Antibody Fv design against elongation factor 1-beta

The target is elongation factor 1-beta from Candidatus Lokiarchaeota, possibly a single domain of it.

Target sequence: MTENKPKKKKGPKTLLGVFEIIPDDMEGLDELMEKIIKPTVEKADGIVETYRVQDIAFGAKKIIARIILKERDGGTQPLEDALMGLEEVQRAECSMVSIIS

Starting Fv, numbered sequentially along each chain: VH: EVQLQESGPSLVKPSQTLSLTCSVTGDSVTKSSLSWIRKFPGNKLEYMGYIKSSGYILYHPSLKSRISITRDTSKNQYYLQLNSVTTEDTATYYCARRSGLYWGQGTSVTVSS VL: DIVLTQSPATLSVTPGDSVSLSCRASQSVVQPLHWYQQKSHESPRLLIKYASTLLSGIPSRFSGSGSGTDFTLSINSVETEDFGMYFCQQVFYQPRTFGGGTKLEIK

In silico complex, binder last:
């Protein structure tokens, strides 16, 4: 015997993650972002809202990307892992997560 | 100028461990990943895996049980070990850097009794 | 694993001909597909990144196009130094995979 009243479904919350990405090659970063990082984010059902390139030191650079995600199992870690799986990315980590809806 | 040089034995017996070294010179302060690729007789290329400057490693799933990629950052050398080799591991082995922008000359390895 | 099928396997041409080499992926790889040249007794040389971006120092007679599953490397007016093997590589999915190659040879 089952009670079939539909449960009220809450939609997943919308998250804004700030991702810090250290590229493998410091040249061609806009192309890296457009041709591989954004598609990788989109495959994970995310959207790159904006990004900027920050110079660190001695020619080293970091991409700071604001990525919109729906709340999901593992939070931002599955996307961090996907980005870390790219040879073109030396390191990727989410430094800040906010709920924006 | 970036230069890569593979070295190691040219002949290895079946069931032994293949050990190769990749020596890298001329790289800038910007560090990049190092990958290993092999080319079989018949021109088939296989991406074996890579190691990032952070130490993160990814292996081709078919090799995962037999492969080890390591490095010595003070010598700027990278190492490939492939355990339990068979004649099917006969290939030319390359190291590559910056997602294939630089390749070594390759070293030919024959696995034969 | 993503299978890349290159065709034709061998392409015989006379210097001055213009040619197109095909690489077809078993599923969409979006655009992260690279092209390499390998001449006899040499290491692979990266020609094109991301389907269409020509690397610095590569002659402008080389170009690339395509996205998704169908990719093309074009050589406008083949020169004698262009003969050799050409490989495509997808870098969107793990494991990264190469095509079987196209041999460009003199007719």
């Amino acid at each position: 015997m089952t009670e079939n009243k539909p449960k009220k479904k809450k939609g997943p919350k919308t998250l804004l993650g700030v991702f810090e990405i250290i590229p493998d090659d410091m040249e061609g970063l806009d192309e890296l972002m457009e041709k591989i990082i954004k598609p990788t984010v989109e495959k994970a059902d995310g959207i790159v809202e904006t990004y900027r390139v920050q110079d660190i030191a001695f020619g080293a650079k970091k991409i700071i990307a604001r990525i919109i995600l729906k709340e999901r199992d593992g939070g931002t870690q599955p996307l961090e892992d996907a980005l870390m799986g790219l040879e073109e990315v030396q390191r990727a980590e989410c430094s800040m997560v906010s709920i924006i809806s | 100028e970036v230069q890569l040089q593979e070295s190691g034995p040219s002949l290895v017996k079946p069931s032994q461990t293949l050990s190769l070294t990749c020596s890298v010179t001329g790289d800038s302060v910007t560090k990049s990943s190092l990958s290993w690729i092999r080319k079989f007789p018949g021109n088939k290329l296989e991406y074996m895996g890579y190691i990032k400057s952070s130490g993160y490693i990814l292996y081709h799933p078919s090799l995962k049980s037999r492969i080890s990629i390591t490095r010595d950052t003070s010598k700027n050398q990278y190492y490939l070990q492939l355990n339990s080799v068979t004649t099917e591991d006969t290939a030319t082995y390359y190291c590559a850097r910056r997602s294939g922008l630089y390749w070594g000359q390759g070293t030919s390895v024959t696995v034969s009794s | 694993d993503i299978v890349l099928t290159q065709s034709p396997a061998t392409l015989s041409v006379t210097p001055g001909d213009s040619v197109s080499l095909s690489c077809r992926a078993s599923q969409s790889v979006v655009q992260p597909l690279h092209w390499y040249q390998q001449k006899s007794h040499e290491s692979p040389r990266l020609l094109i990144k991301y389907a269409s971006t020509l690397l610095s120092g590569i002659p402008s007679r080389f170009s690339g196009s395509g996205s998704g599953t169908d990719f093309t490397l074009s050589i406008n007016s083949v020169e004698t130094e262009d003969f050799g093997m050409y490989f495509c590589q997808q870098v969107f999915y793990q494991p990264r995979t190469f095509g079987g190659g196209t041999k460009l040879e003199i007719k």

All structures and binding outcomes here are computed predictions, not measurements.

Round 1. Light F92N, placed in the starting design (the first reference), shifts predicted binding very unfavorably. In CDR-L3, Phe92 rests against target Pro39 and Lys43, whereas Asn92 makes only a backbone hydrogen bond to Lys43. A small amide probably cannot replace the ring's nonpolar surface.

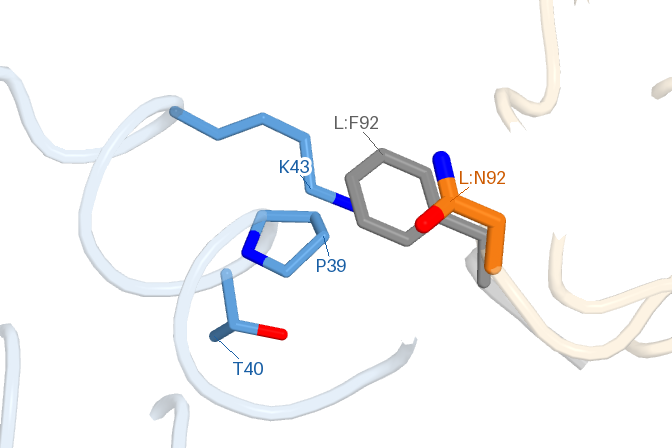
Light F92N near target Pro39, Thr40 and Lys43, with the old side chain gray, the new one orange and target residues blue. These views use one predicted model apiece and draw its polar contacts as dashes; the description keeps to bonds found in a majority of the models.

Round 2. Light Y50R renders the binder much less potent in prediction. Tyr50 of CDR-L2 lies against target Glu31 and Lys35. The arginine variant has no reliable modelled pose, so lost ring packing and repulsion from Lys35 are only possible explanations.

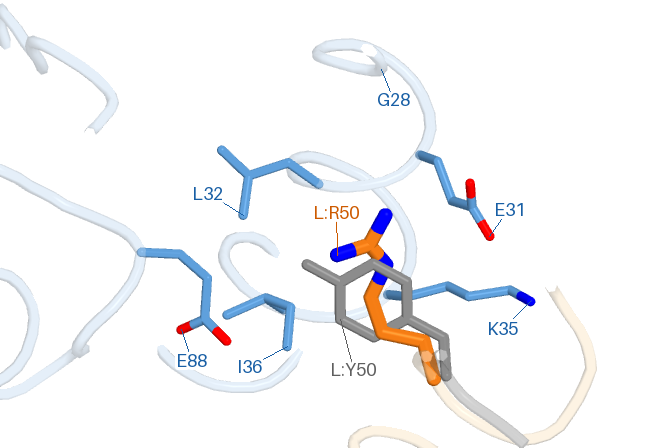
Light Y50R with target Glu31, Lys35 and Ile36.

Round 3. Light F92R seems, by prediction, strongly unfavorable to binding. The complex cannot be modelled with confidence. Removing the ring from target Pro39 while bringing positive charge near target Lys43 is a plausible cause.

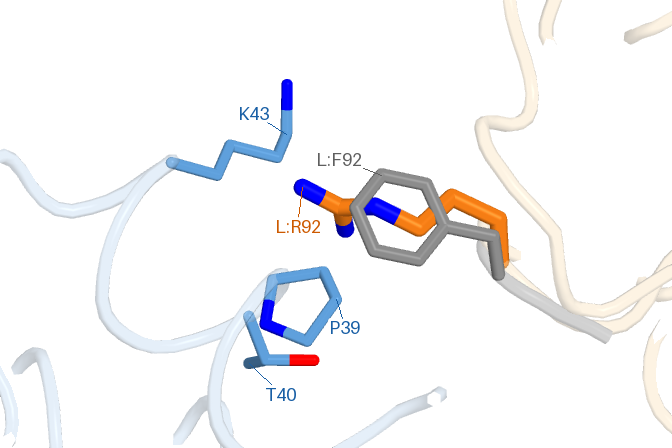
Light F92R, laid onto the reference pose, near target Pro39, Thr40 and Lys43.

Round 4. The light P32G variant is predicted to engage the target about as strongly as the reference, which stays. Pro32 of CDR-L1 contacts target Ile36, which glycine hardly reaches, while light Tyr50 gains a backbone hydrogen bond to target Lys35. The proline contact appears dispensable.

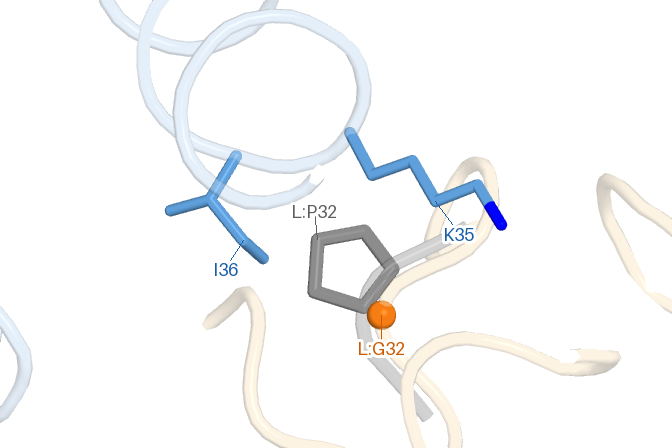
Light P32G beside target Lys35 and Ile36.

Round 5. Light F92W shifts predicted binding unfavorably. Tryptophan keeps the contacts with target Pro39 and Lys43 and adds Thr40. Elsewhere, heavy Ser99 loses target Glu88, and a hydrogen bond to target Glu87 passes from heavy Ser33 to heavy Ser35. The larger ring may fit locally at the cost of displacing the heavy chain.

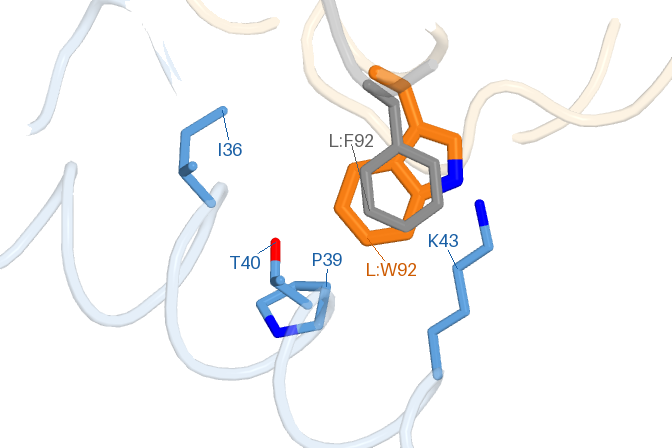
Light F92W with target Ile36, Pro39, Thr40 and Lys43.

Round 6. Light Q31I renders the binder neither more nor less potent in prediction, and is not kept. Glutamine and isoleucine at this CDR-L1 position both lean on target Lys35, suggesting that the contact does not need the amide.

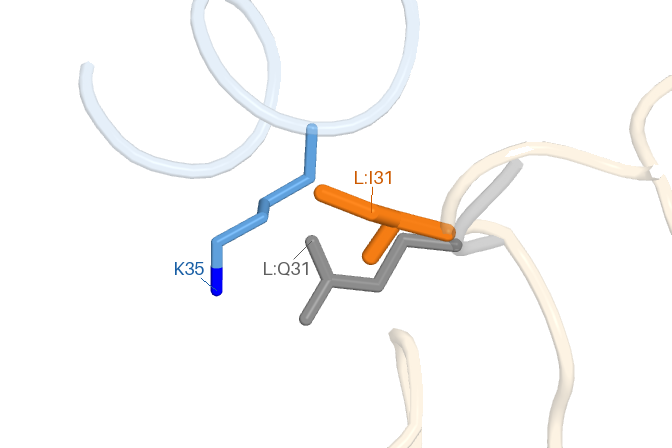
Light Q31I beside target Lys35.

Round 7. Heavy Y56H with light V30K, Y50K and Y93R seems highly unfavorable to predicted binding. The original residues contact target Met84, Pro39, Glu31 and Lys35, and Lys43, respectively; the variant yields no trustworthy pose. Added positive charge near the target's lysines may contribute, echoing round 2, but no change is isolated.

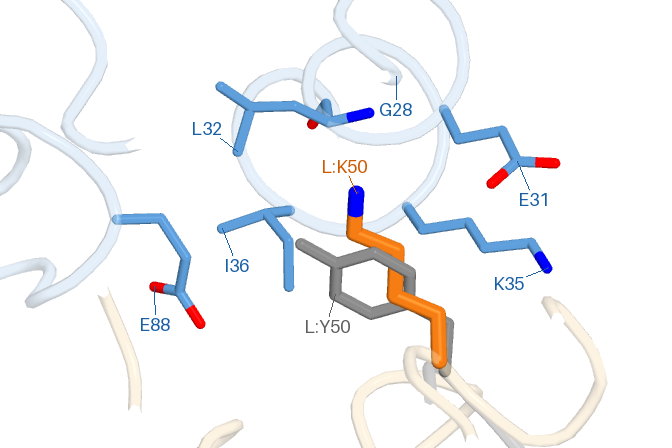
Light Y50K with target Glu31, Lys35 and Ile36.

Round 8. The variant with heavy S33N, S53D and S99T and light Y93G is expected to engage the target about as strongly as the reference, which stays. Heavy Asn33 in CDR-H1 gives up serine's hydrogen bond to target Glu87 for bonds to Gln90 and the backbone of Glu87 and Val89. Heavy Thr99 touches Glu87 and Glu88 without serine's hydrogen bond to the latter. Heavy Asp53 and light Gly93 nearly lose target Gln90 and Lys43, respectively, and heavy Arg98 loses its salt bridge to target Asp25. Gains and losses may cancel.

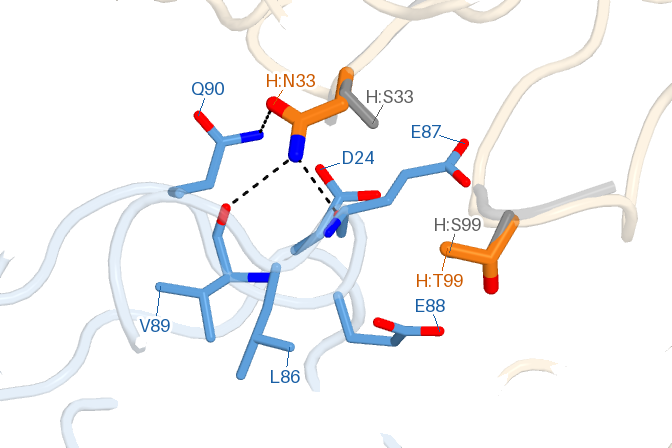
Heavy S33N and S99T among target Asp24, Glu87, Glu88, Val89 and Gln90.

Round 9. Heavy S32H shifts predicted binding favorably, and the variant becomes the reference. Ser32 of CDR-H1 only grazes target Asp24, whereas histidine lies against it and hydrogen-bonds to its backbone. Heavy Ser33 also switches a hydrogen bond from target Glu87 to Gln90. The longer, polar ring probably fills space that serine leaves unused.

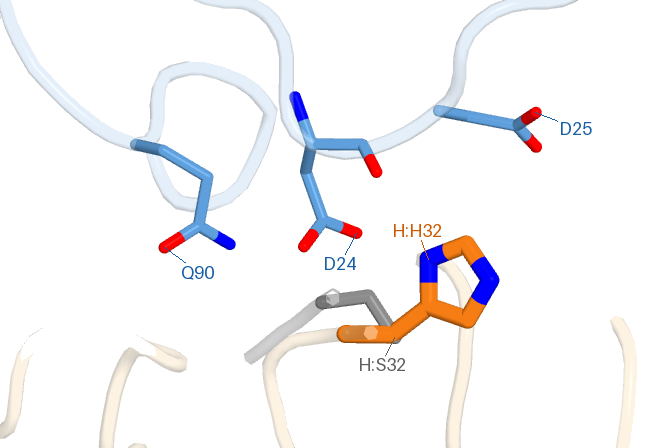
Heavy S32H near target Asp24, Asp25 and Gln90.

Round 10. Heavy S99R with light P32R, F92L and R96H renders the binder far less potent in prediction. No dependable pose emerges. The set replaces heavy Ser99, which hydrogen-bonds to target Glu88, the light residues covering target Ile36, Pro39 and Lys43, and light Arg96, which forms salt bridges with target Glu87 and Glu88. Crowding, lost packing or lost charge pairing could each matter.

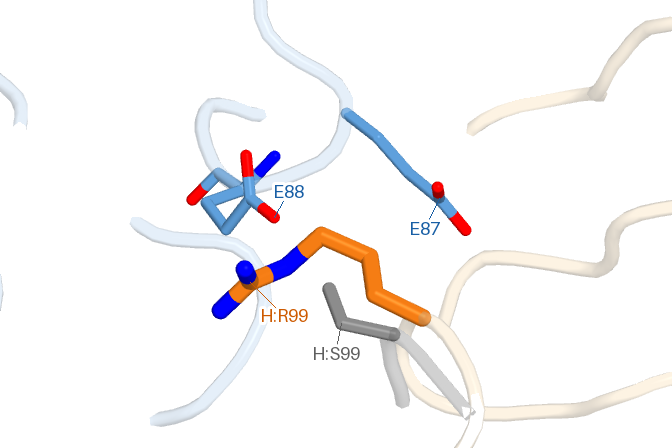
Heavy S99R, laid onto the reference pose, near target Glu87 and Glu88.

Round 11. Heavy H32G with light F92W seems very unfavorable to modelled binding. Glycine gives up histidine's hold on target Asp24, and tryptophan touches target Pro39 and Thr40 but not Lys43. Heavy Ser33, Lys52 and Ser99 also lose contacts with target Gln90, Met84 and Glu88, respectively. Rounds 5 and 9 suggest that both changes contribute.

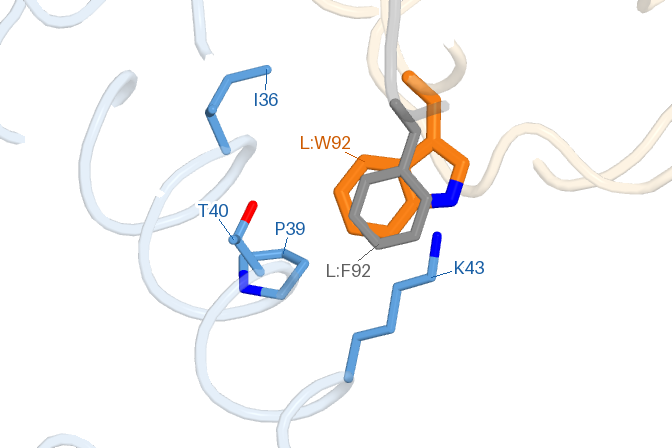
Light F92W with target Ile36, Pro39, Thr40 and Lys43.

Round 12. The light P32E variant is predicted to engage the target much less strongly than the reference. Glutamate replaces proline's contact with target Ile36 with only glancing contacts, and light Val30 and Gln31 let go of target Pro39 and Lys35. A new salt bridge from light Lys49 to target Glu31 does not compensate. Since glycine is tolerated, the likely problem is a longer, charged side chain facing a nonpolar patch.

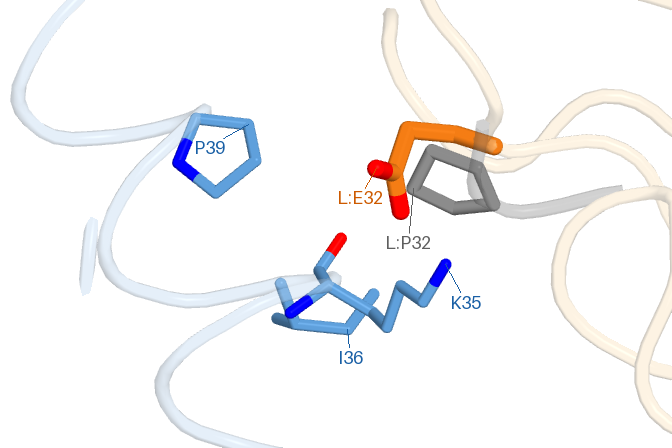
Light P32E near target Lys35, Ile36 and Pro39.

Round 13. Heavy S33T with S99A shifts predicted binding favorably, and both changes enter the reference. Thr33 keeps its backbone hydrogen bond to target Asp24 and its bond to Gln90, and now touches Glu87, as does heavy Tyr47. Ala99 in CDR-H3 trades a hydrogen bond to target Glu88 for simple packing. A closer fit around the glutamates may explain the gain, though neither change is tested alone.

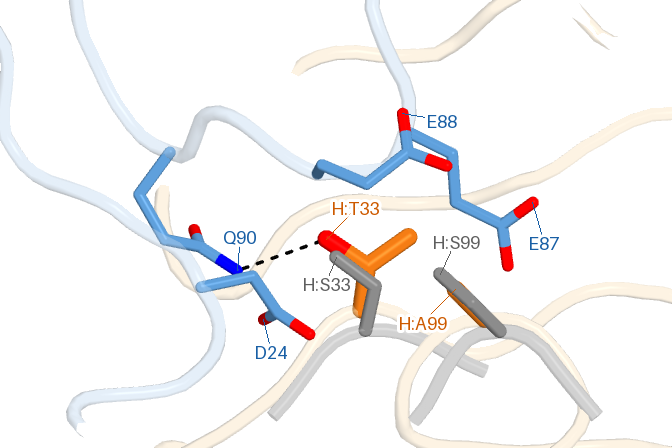
Heavy S33T and S99A with target Asp24, Glu87, Glu88 and Gln90.

Round 14. Light P32E, now in the updated reference, again renders the binder much less potent in prediction. Glutamate lies against target Pro39 instead of Ile36, with no losses seen elsewhere. The repeat suggests that the cost belongs to the glutamate itself.

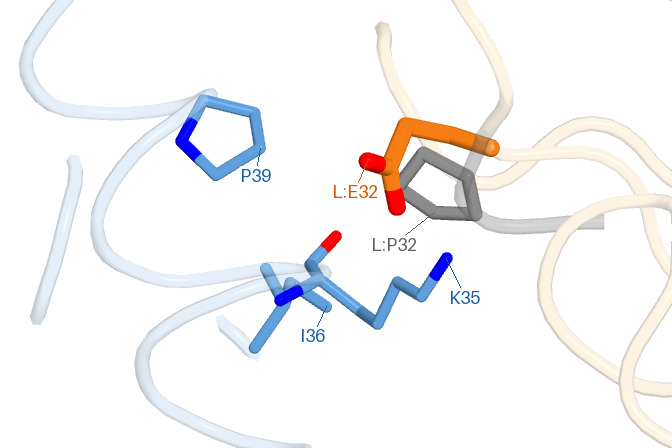
Light P32E near target Lys35, Ile36 and Pro39.

Round 15. Heavy G100L seems inconsequential for predicted binding and is not kept. Gly100 of CDR-H3 makes no consistent contact, and leucine only brushes target Glu87, while light Val30 loses target Pro39. The added bulk apparently finds little to rest on.

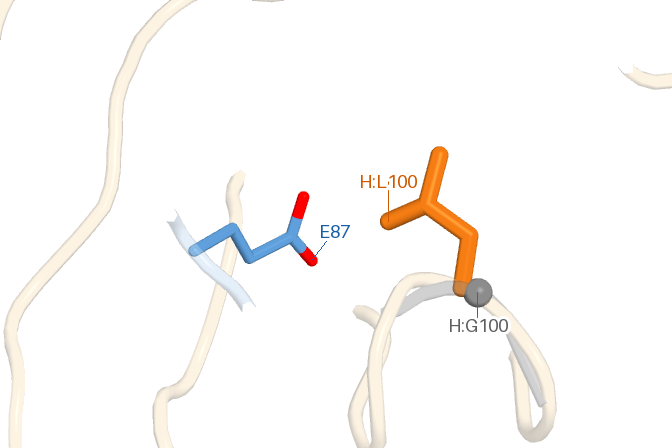
Heavy G100L near target Glu87.

Round 16. The variant with heavy K52N, Y56V and R98H and light Q31E is modelled to engage the target far less strongly than the reference. Lys52 in CDR-H2 hydrogen-bonds to the backbone of target Met84, Leu86 and Val89; the shorter asparagine reaches only that of Val89 and Gln90. Heavy Val56 scarcely meets Met84, and heavy His98 loses arginine's salt bridge to target Asp25. Light Glu31 gains a salt bridge to target Lys35, which does not rescue the set. Losing the long basic side chains is a plausible cause, but remains untested separately.

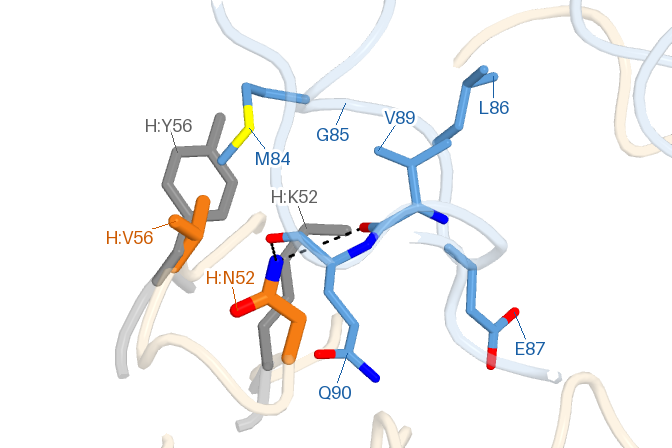
Heavy K52N and Y56V near target Met84, Leu86, Val89 and Gln90.

Round 17. Heavy S53P and Y56G with light P32A and Q94N shift predicted binding favorably, and all are carried forward. In CDR-H2, Pro53 rests on target Gln90 in place of serine's hydrogen bonds, and Gly56 abandons target Met84. Heavy Lys31 gains a backbone hydrogen bond to Gln90 as heavy Thr33 loses its bond there. Light Ala32 only skims target Lys35 and Ile36, and light Asn94 preserves the bond to the backbone of target Gly85. The contacts do not explain the gain; proline and glycine may favor a better loop shape.

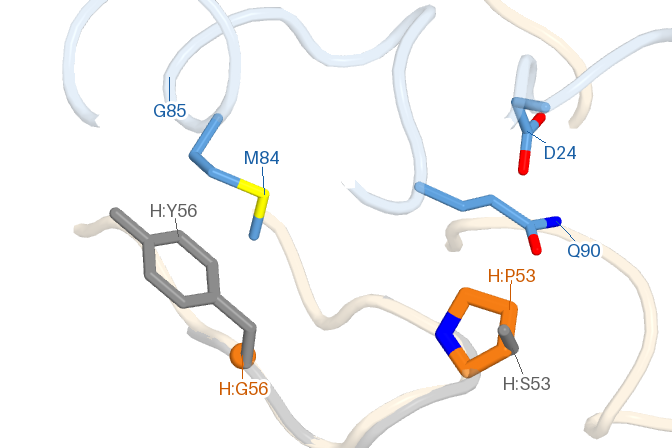
Heavy S53P and Y56G near target Asp24, Met84, Gly85 and Gln90.

The round 17 design is the best overall, with a confidently modelled interface and predicted binding far better than at the start. It carries heavy S32H, S33T, S53P, Y56G and S99A, and light P32A and Q94N.

Final sequence: VH: EVQLQESGPSLVKPSQTLSLTCSVTGDSVTKHTLSWIRKFPGNKLEYMGYIKPSGGILYHPSLKSRISITRDTSKNQYYLQLNSVTTEDTATYYCARRAGLYWGQGTSVTVSS VL: DIVLTQSPATLSVTPGDSVSLSCRASQSVVQALHWYQQKSHESPRLLIKYASTLLSGIPSRFSGSGSGTDFTLSINSVETEDFGMYFCQQVFYNPRTFGGGTKLEIK

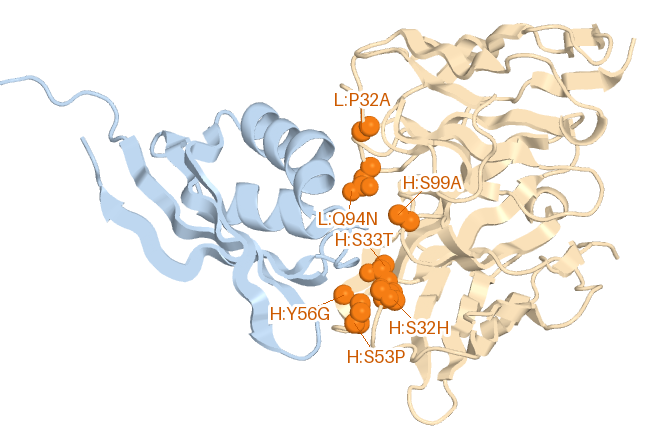
The final complex, with the target pale blue, the binder pale orange and side chains that differ from the start as orange spheres.

Along the target's helical surface from Glu31 to Lys43, the predictions favor aromatic packing: tyrosine at light 50 and phenylalanine at light 92, where even tryptophan does worse. Light 32 suits a small, uncharged residue, while light 31 accepts glutamine or isoleucine. Glutamate at light 32 and arginine at light 50 or 92 are best avoided.

At the target's acidic loops, the predictions favor histidine at heavy 32 against Asp24, and threonine at heavy 33 together with alanine at heavy 99 beside Glu87 and Glu88. The best design also retains light Arg96 paired with those glutamates, heavy Arg98 paired with Asp25, and heavy Lys52, Tyr47 and Tyr50 hydrogen-bonding along the target's Met84 to Val89 stretch. These look worth preserving, although none is tested alone. Heavy Pro53 and Gly56 and light Ala32 and Asn94 are favored as a group, and extra bulk at heavy 100 brings no predicted gain.